User: A methionine on a helix of maize actin-depolymerizing factor 1 sits at the heart of the site this minibinder covers. What surrounds it?

Target sequence: MANSSSGLAVNDECKVKFRELKSRRTFRFIVFRIDDTDMEIKVDRLGEPNQGYGDFTDSLPANECRYAIYDLDFTTIENCQKSKIFFFSWSPDTARTRSKMLYASSKDRFRRELDGIQCEIQATDPSEMSLDIVRSRTN

Starting binder: DEELSLDEEIDKMMDEAMKKAKEDYKKYGEKSITEESVSLLAKIFAMLFKRNGKGNYPLPEEVLKEEAYKALKTFLQQ

This is the structural model for those sequences.
């Protein structure tokens, strides 16, 4: 119980890839999935730095849950380049109920394993995670 | 129908439990999240985590109930 208050393990690759994204900016996004057979959270997909938000949203299956990280670059009104790391909980209504429940129960623990997340978005369809919504969170 | 696989049985139990939880939440709000509803979902989670013997299994009952409570709150409030 020391590292988790849930029945799911976190595959080490999740933390390794997230740390790599933070320190080297080697990925635009990371998509994670719960492997219901192995009962662990694993890396599902990695987004290259030249990919954008559309590539990220296209990578999310319409009928399956995912967690994800997107590293948003933006320019402030003072013309400063900044970035903000967003955590997404993608839980479409068409996903299996037990998947939605597993993702819901594990979210806080998993997010805590990924040190440095600055904002969280919960979405059940693409309109709830439009780029306008994401940008509004950069303040 | 009565010869469902373990996975199918878990899905059926989860679907039925969450359908009722949503109906009760519409009528009673947060008061619908009771020890009984949490315990039922905790049993379903126990079945799910036990079926492969992988992950962080076995789990104490307190942990299973905490997971069930978190899931209910998140699911019903979204």
């Amino acid at each position: 119980m020391a590292n988790s208050s849930s029945g799911l393990a976190v595959n080490d690759e999740c933390k390794v890839k997230f740390r790599e994204l933070k320190s080297r900016r080697t990925f635009r996004f990371i998509v994670f999935r719960i492997d219901d057979t192995d009962m662990e959270i694993k890396v599902d997909r990695l987004g290259e730095p030249n990919q954008g938000y559309g590539d990220f949203t296209d990578s999310l299956p319409a009928n399956e849950c995912r967690y994800a990280i997107y590293d948003l670059d933006f320019t402030t009104i003072e013309n400063c380049q900044k970035s903000k790391i967003f955590f997404f909980s993608w839980s479409p209504d068409t996903a299996r109920t037990r998947s939605k429940m597993l993702y819901a129960s594990s979210k806080d623990r998993f997010r805590r394993e990924l040190d440095g997340i600055q904002c969280e978005i919960q979405a059940t369809d693409p309109s709830e995670m439009s780029l306008d919504i994401v940008r509004s969170r950069t303040n | 129908d009565e010869e469902l696989s373990l996975d199918e049985e878990i899905d059926k139990m989860m679907d039925e439990a969450m359908k009722k939880a949503k109906e009760d939440y519409k009528k009673y709000g947060e008061k619908s999240i009771t020890e009984e509803s949490v315990s039922l979902l905790a049993k379903i989670f126990a079945m799910l985590f036990k079926r492969n013997g992988k992950g962080n299994y076995p789990l104490p009952e307190e942990v299973l109930k905490e997971e069930a409570y978190k899931a209910l709150k998140t699911f019903l409030q979204q």

Reply: That is target M101, ringed by binder M14, M18, F45, A71 and F75 from all three helices. Nearby, target R98 forms salt bridges with binder D7 and D11. All structures and binding effects described here are computed predictions, not laboratory measurements.

User: What do the binder mutations E9L and E67F do together?

Reply: E9, on the first helix, has no steady target contact. E67, on the third, rests against target S6 and hydrogen-bonds to its backbone. The variant scores level with the start, so neither mutation is kept. L9 also lacks a partner, while F67 meets target G7, L102 and S105, perhaps trading a hydrogen bond for packing of similar value.

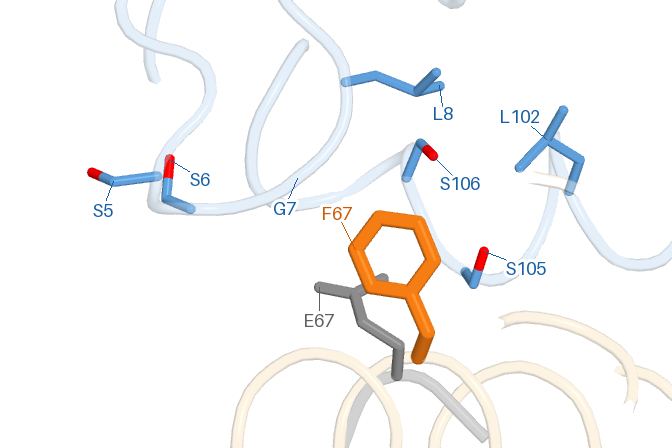
E67F near target S6, G7, L102 and S105, with the old side chain gray, the new one orange and target residues blue. These views use one predicted model apiece and draw its polar contacts as dashes; only those that persist from model to model count as bonds in the text.

User: And A71S, on the third helix?

Reply: A71 nestles against target M101 and S105. Predicted affinity falls, and alanine stays. Serine hydrogen-bonds to the backbone of M101 but loses S105, suggesting that this tight spot prefers a small nonpolar group.

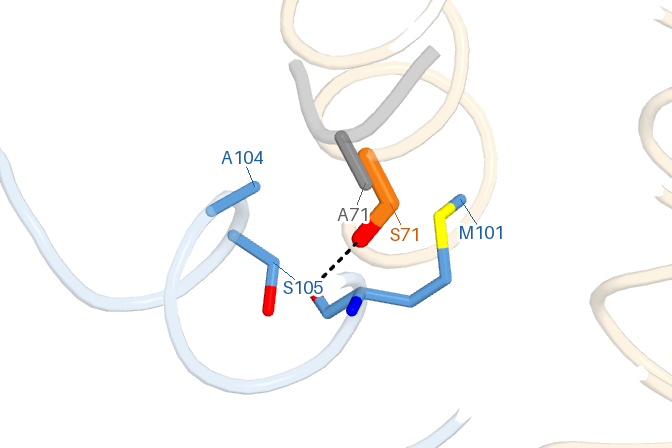
A71S beside target M101, A104 and S105.

User: What about its neighbor, with L72I?

Reply: L72 only grazes target M101. Predicted binding is essentially unchanged, and the mutation is dropped. Isoleucine is just as marginal, so the altered branching probably matters little to the target.

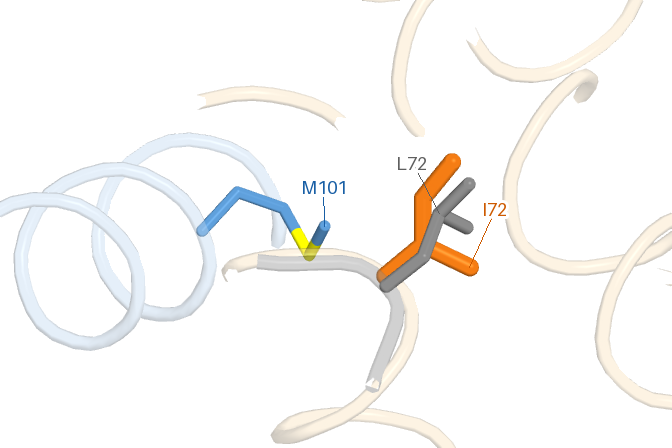
L72I with target M101.

User: How do D7E, K70E and T74I fare?

Reply: D7 pairs with target R98, while on the third helix K70 brushes target S105 and T74 touches target A104. The variant scores about the same as the start, which remains the best design so far. E7 and I74 keep those partners, and E70 lies near the like-charged target D108. Small gains and costs may cancel.

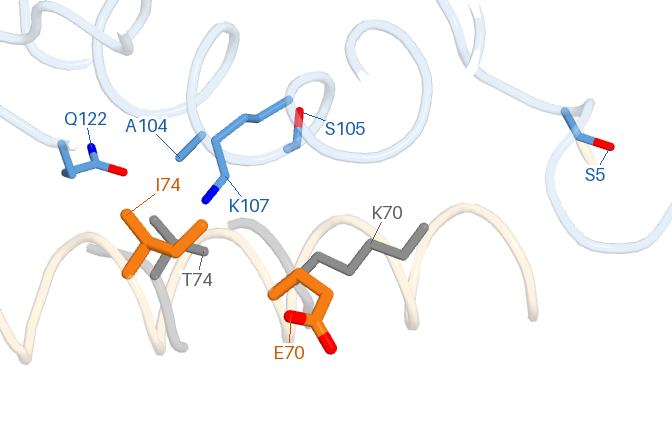
T74I and K70E near target A104, S105 and K107.

User: Suppose D7E comes with M14F and G55H.

Reply: D7 has its salt bridge, and M14, also on the first helix, lies against target T97, R98 and M101. G55, in a loop, skims target G7, A9, D38 and M39. This variant is expected to be a stronger binder and becomes the best design so far. E7 adds a backbone hydrogen bond to its pairing with R98, F14 covers the same residues with an aromatic ring, and H55 contacts M39 and hydrogen-bonds to the backbone of D38. Fuller packing may help, but no single mutation can take the credit.

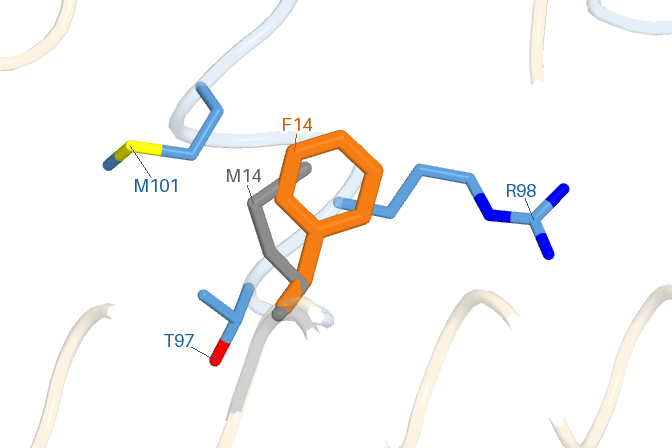
M14F against target T97, R98 and M101.

User: From there, what happens with F49R and H55M?

Reply: F49, on the second helix, sits against target G7, M39 and L102, and H55 holds target D38 and M39. Predicted affinity falls sharply, and both mutations are discarded. The binder cannot be placed reliably, so its new contacts are unknown. Putting a charge into a hydrophobic patch is a plausible cause, though H55M may contribute.

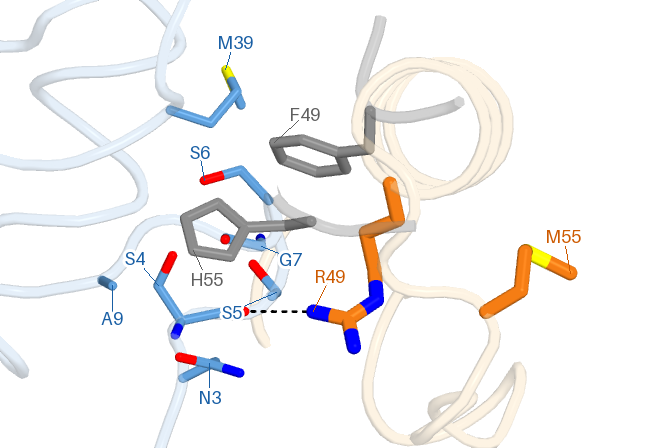
F49R and H55M with target G7, A9 and M39.

User: What does F75E do?

Reply: F75, late in the third helix, leans on target K100 and M101. The variant scores on a par with the best design so far and is not adopted. Glutamate still touches M101, so the ring appears dispensable.

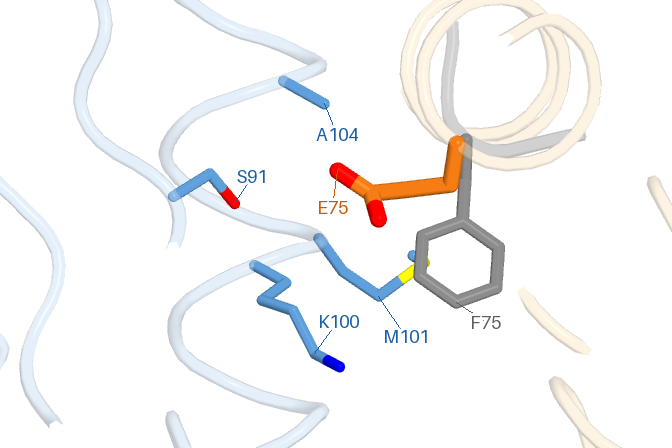
F75E near target K100, M101 and A104.

User: And T74I alone?

Reply: T74 contacts target A104. Predicted affinity holds steady, and threonine stays. Isoleucine meets the same alanine, which may offer too little surface to reward a more hydrophobic partner.

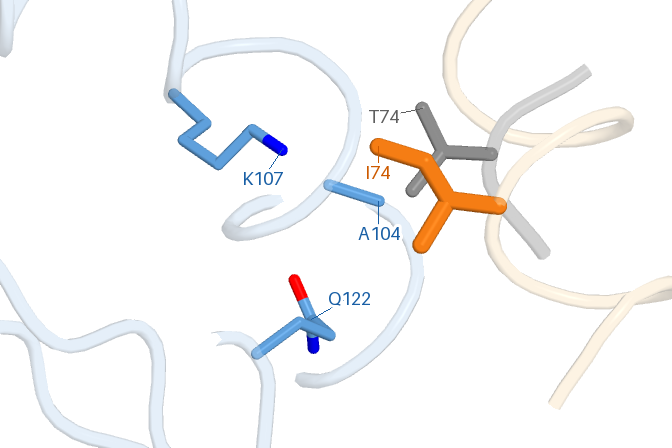
T74I with target A104, K107 and Q122.

User: What if H55Q and E67F join T74I?

Reply: H55 engages target D38 and M39, E67 now hydrogen-bonds to target S6 and S105, and T74 touches target A104. No real change in binding is predicted, so nothing carries forward. Q55 makes only faint contact, F67 lies against target G7 and S105, and I74 keeps A104. New packing may offset the lost hydrogen bonds.

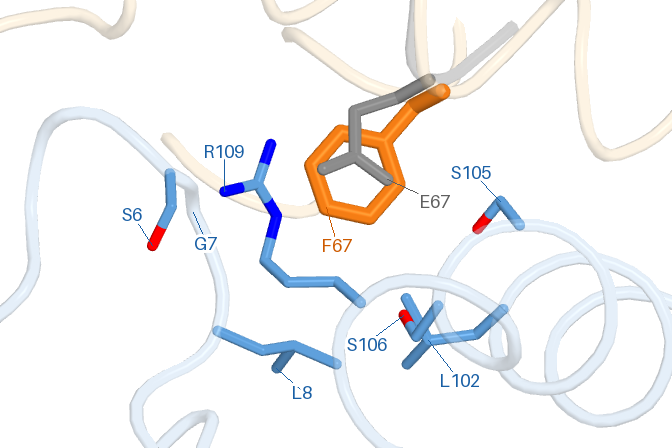
E67F among target S6, G7, L102 and S105.

User: How about M18Y, L48V and R51H?

Reply: M18, on the first helix, touches target T97 and M101. On the second, L48 presses against target R98 and L102, and R51 forms a salt bridge and a hydrogen bond with target D36. The combination is predicted to impair binding and is set aside. Y18 keeps both partners, but V48 scarcely reaches the target and H51 has no steady contact. Those second-helix losses are the likeliest explanation.

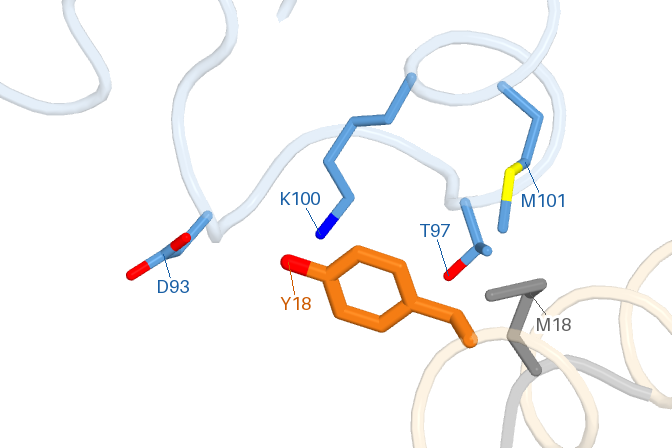
M18Y beside target T97, K100 and M101.

User: What comes of I10W with L48Q?

Reply: I10, on the first helix, just reaches target R98, whereas L48 lies against both R98 and target L102. The variant scores far below the best design so far and is dropped. No trustworthy binding arrangement emerges. Glutamine may be too polar for the leucine's place, or tryptophan may crowd the binder's helices.

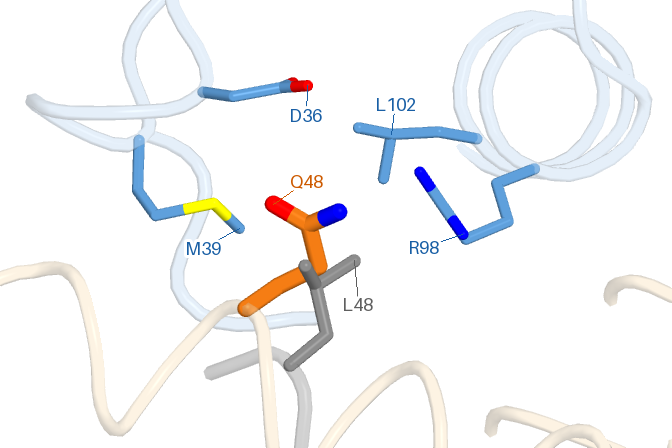
L48Q with target M39, R98 and L102.

User: And H55F with F75D?

Reply: H55 contacts target D38 and M39, and F75 contacts target K100 and M101. A much weaker binder is expected, so neither is kept. The modelled complex is too uncertain for contacts to explain why. Phenylalanine cannot make histidine's hydrogen bond, and aspartate suits helices less well than glutamate, so either could contribute.

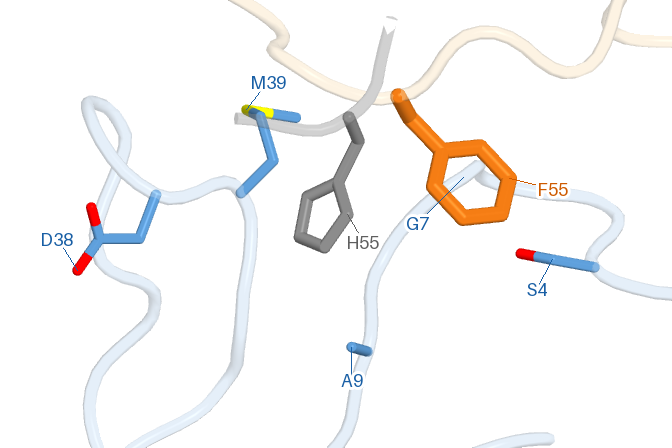
H55F near target G7, D38 and M39.

User: What does K70R change?

Reply: K70 makes only glancing contact with target A104 and S105. Predicted affinity rises slightly, making this the best design so far. Arginine hydrogen-bonds to the backbone of S105, a gain perhaps tempered by the positive charge of nearby target R109.

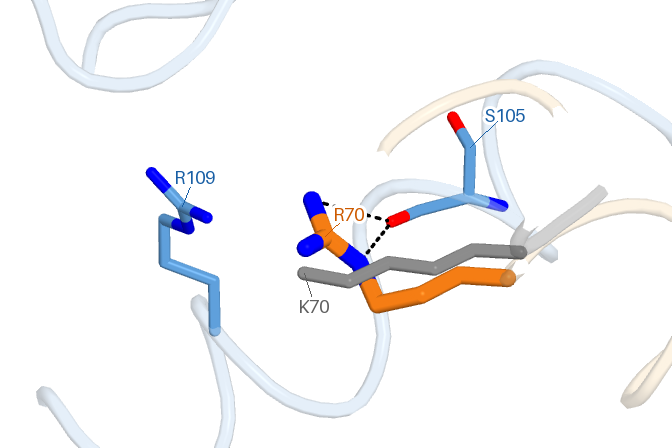
K70R beside target S105 and R109.

User: What about E7D and F14M, together with T74I?

Reply: E7 pairs with target R98, F14 covers target T97, R98 and M101, and T74 meets target A104. The variant scores below the best design so far, which stands. D7 keeps the salt bridge without the backbone hydrogen bond, M14 touches the same residues, and I74 adds target K107. Since T74I alone is neutral in an earlier design, E7, F14 or both probably outperform the starting residues.

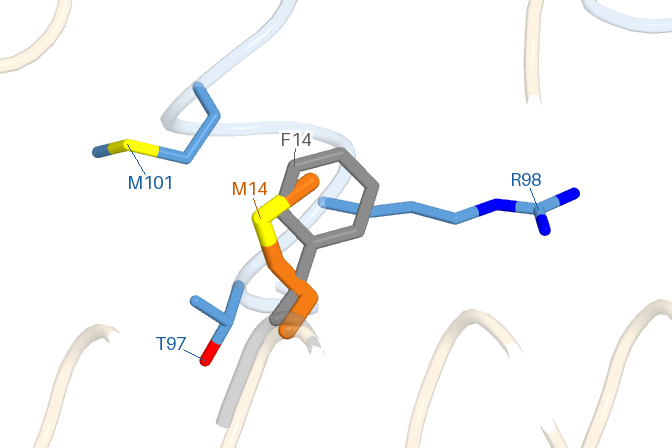
F14M against target T97, R98 and M101.

User: How do E67M and R70E turn out?

Reply: E67 hydrogen-bonds to target S6, S105 and the backbone of G7. R70 bonds to the backbone of S105, close to target R109. The pair is predicted to improve binding, and both are carried forward. M67 settles against S6 and S105, and E70 touches S105, though near the negative target D108. Replacing a partly buried charge and easing repulsion from R109 may both help. Glutamate at 70 also appears in an earlier neutral variant, so it may not suffice alone.

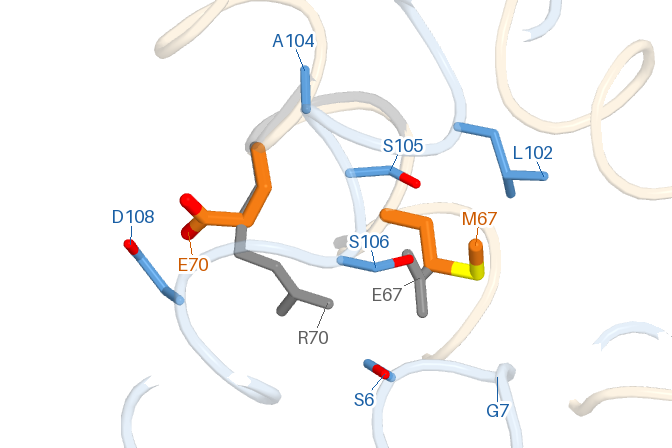
E67M and R70E near target S6, S105 and D108.

User: What does F75E do in this design?

Reply: Here F75 touches target K100 but no longer target M101. The variant scores above the best design so far and replaces it. E75 stays against K100, while binder L41 and A71 gain contact with M101. Glutamate may suit the lysine's positive charge, although no salt bridge is predicted. The same mutation is neutral earlier, so its value seems to depend on the changes at 67 and 70.

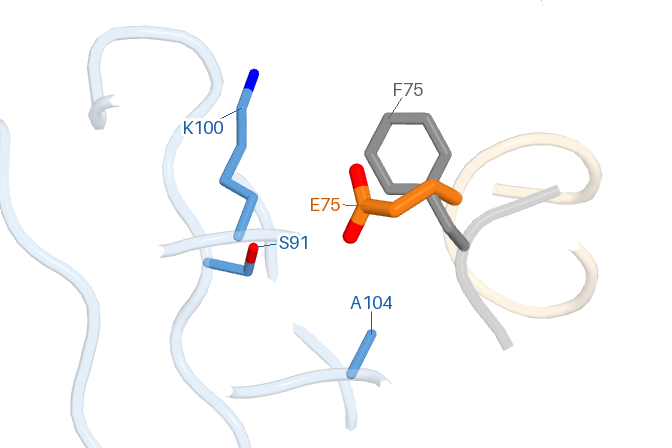
F75E with target S91, K100 and A104.

User: Which design is best overall?

Reply: The one carrying D7E, M14F, G55H, E67M, K70E and F75E. It scores far above the start, with a confidently predicted interface.

Final binder: DEELSLEEEIDKMFDEAMKKAKEDYKKYGEKSITEESVSLLAKIFAMLFKRNGKHNYPLPEEVLKEMAYEALKTELQQ

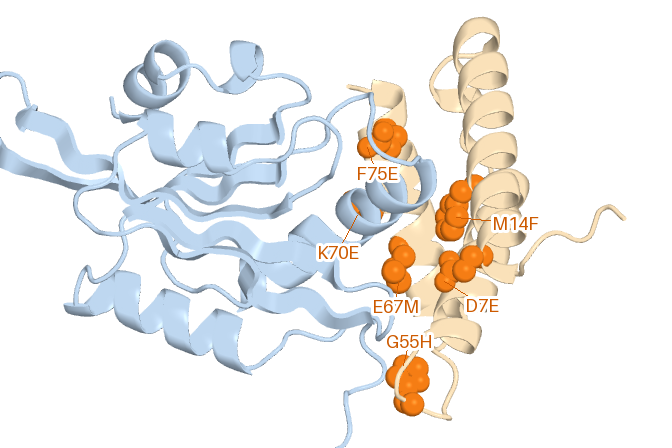
The final complex, with the target pale blue, the binder pale orange and side chains that differ from the start as orange spheres.

User: So what does this target want from a binder?

Reply: The predictions favor a hydrophobic center. Binder F14, M18, L41, F45 and a small A71 surround target M101, while the large nonpolar side chains of binder L48 and F49 cover target M39 and L102. Methionine at binder position 67 fits against target S105.

At the rim, they favor acidic side chains facing basic ones: binder E7 and D11 at target R98, D11 also at target R96, binder E66 at target R109 and, in the final setting, binder E75 beside target K100. Binder H55 and E70 arrive in favorable combinations, but their individual value is unresolved.

The changes to avoid are serine at binder position 71 and, judging from combined mutations, a shorter or polar residue at 48, a charge at 49, or H55F paired with F75D. Isoleucine at 72 or 74 brings no predicted gain.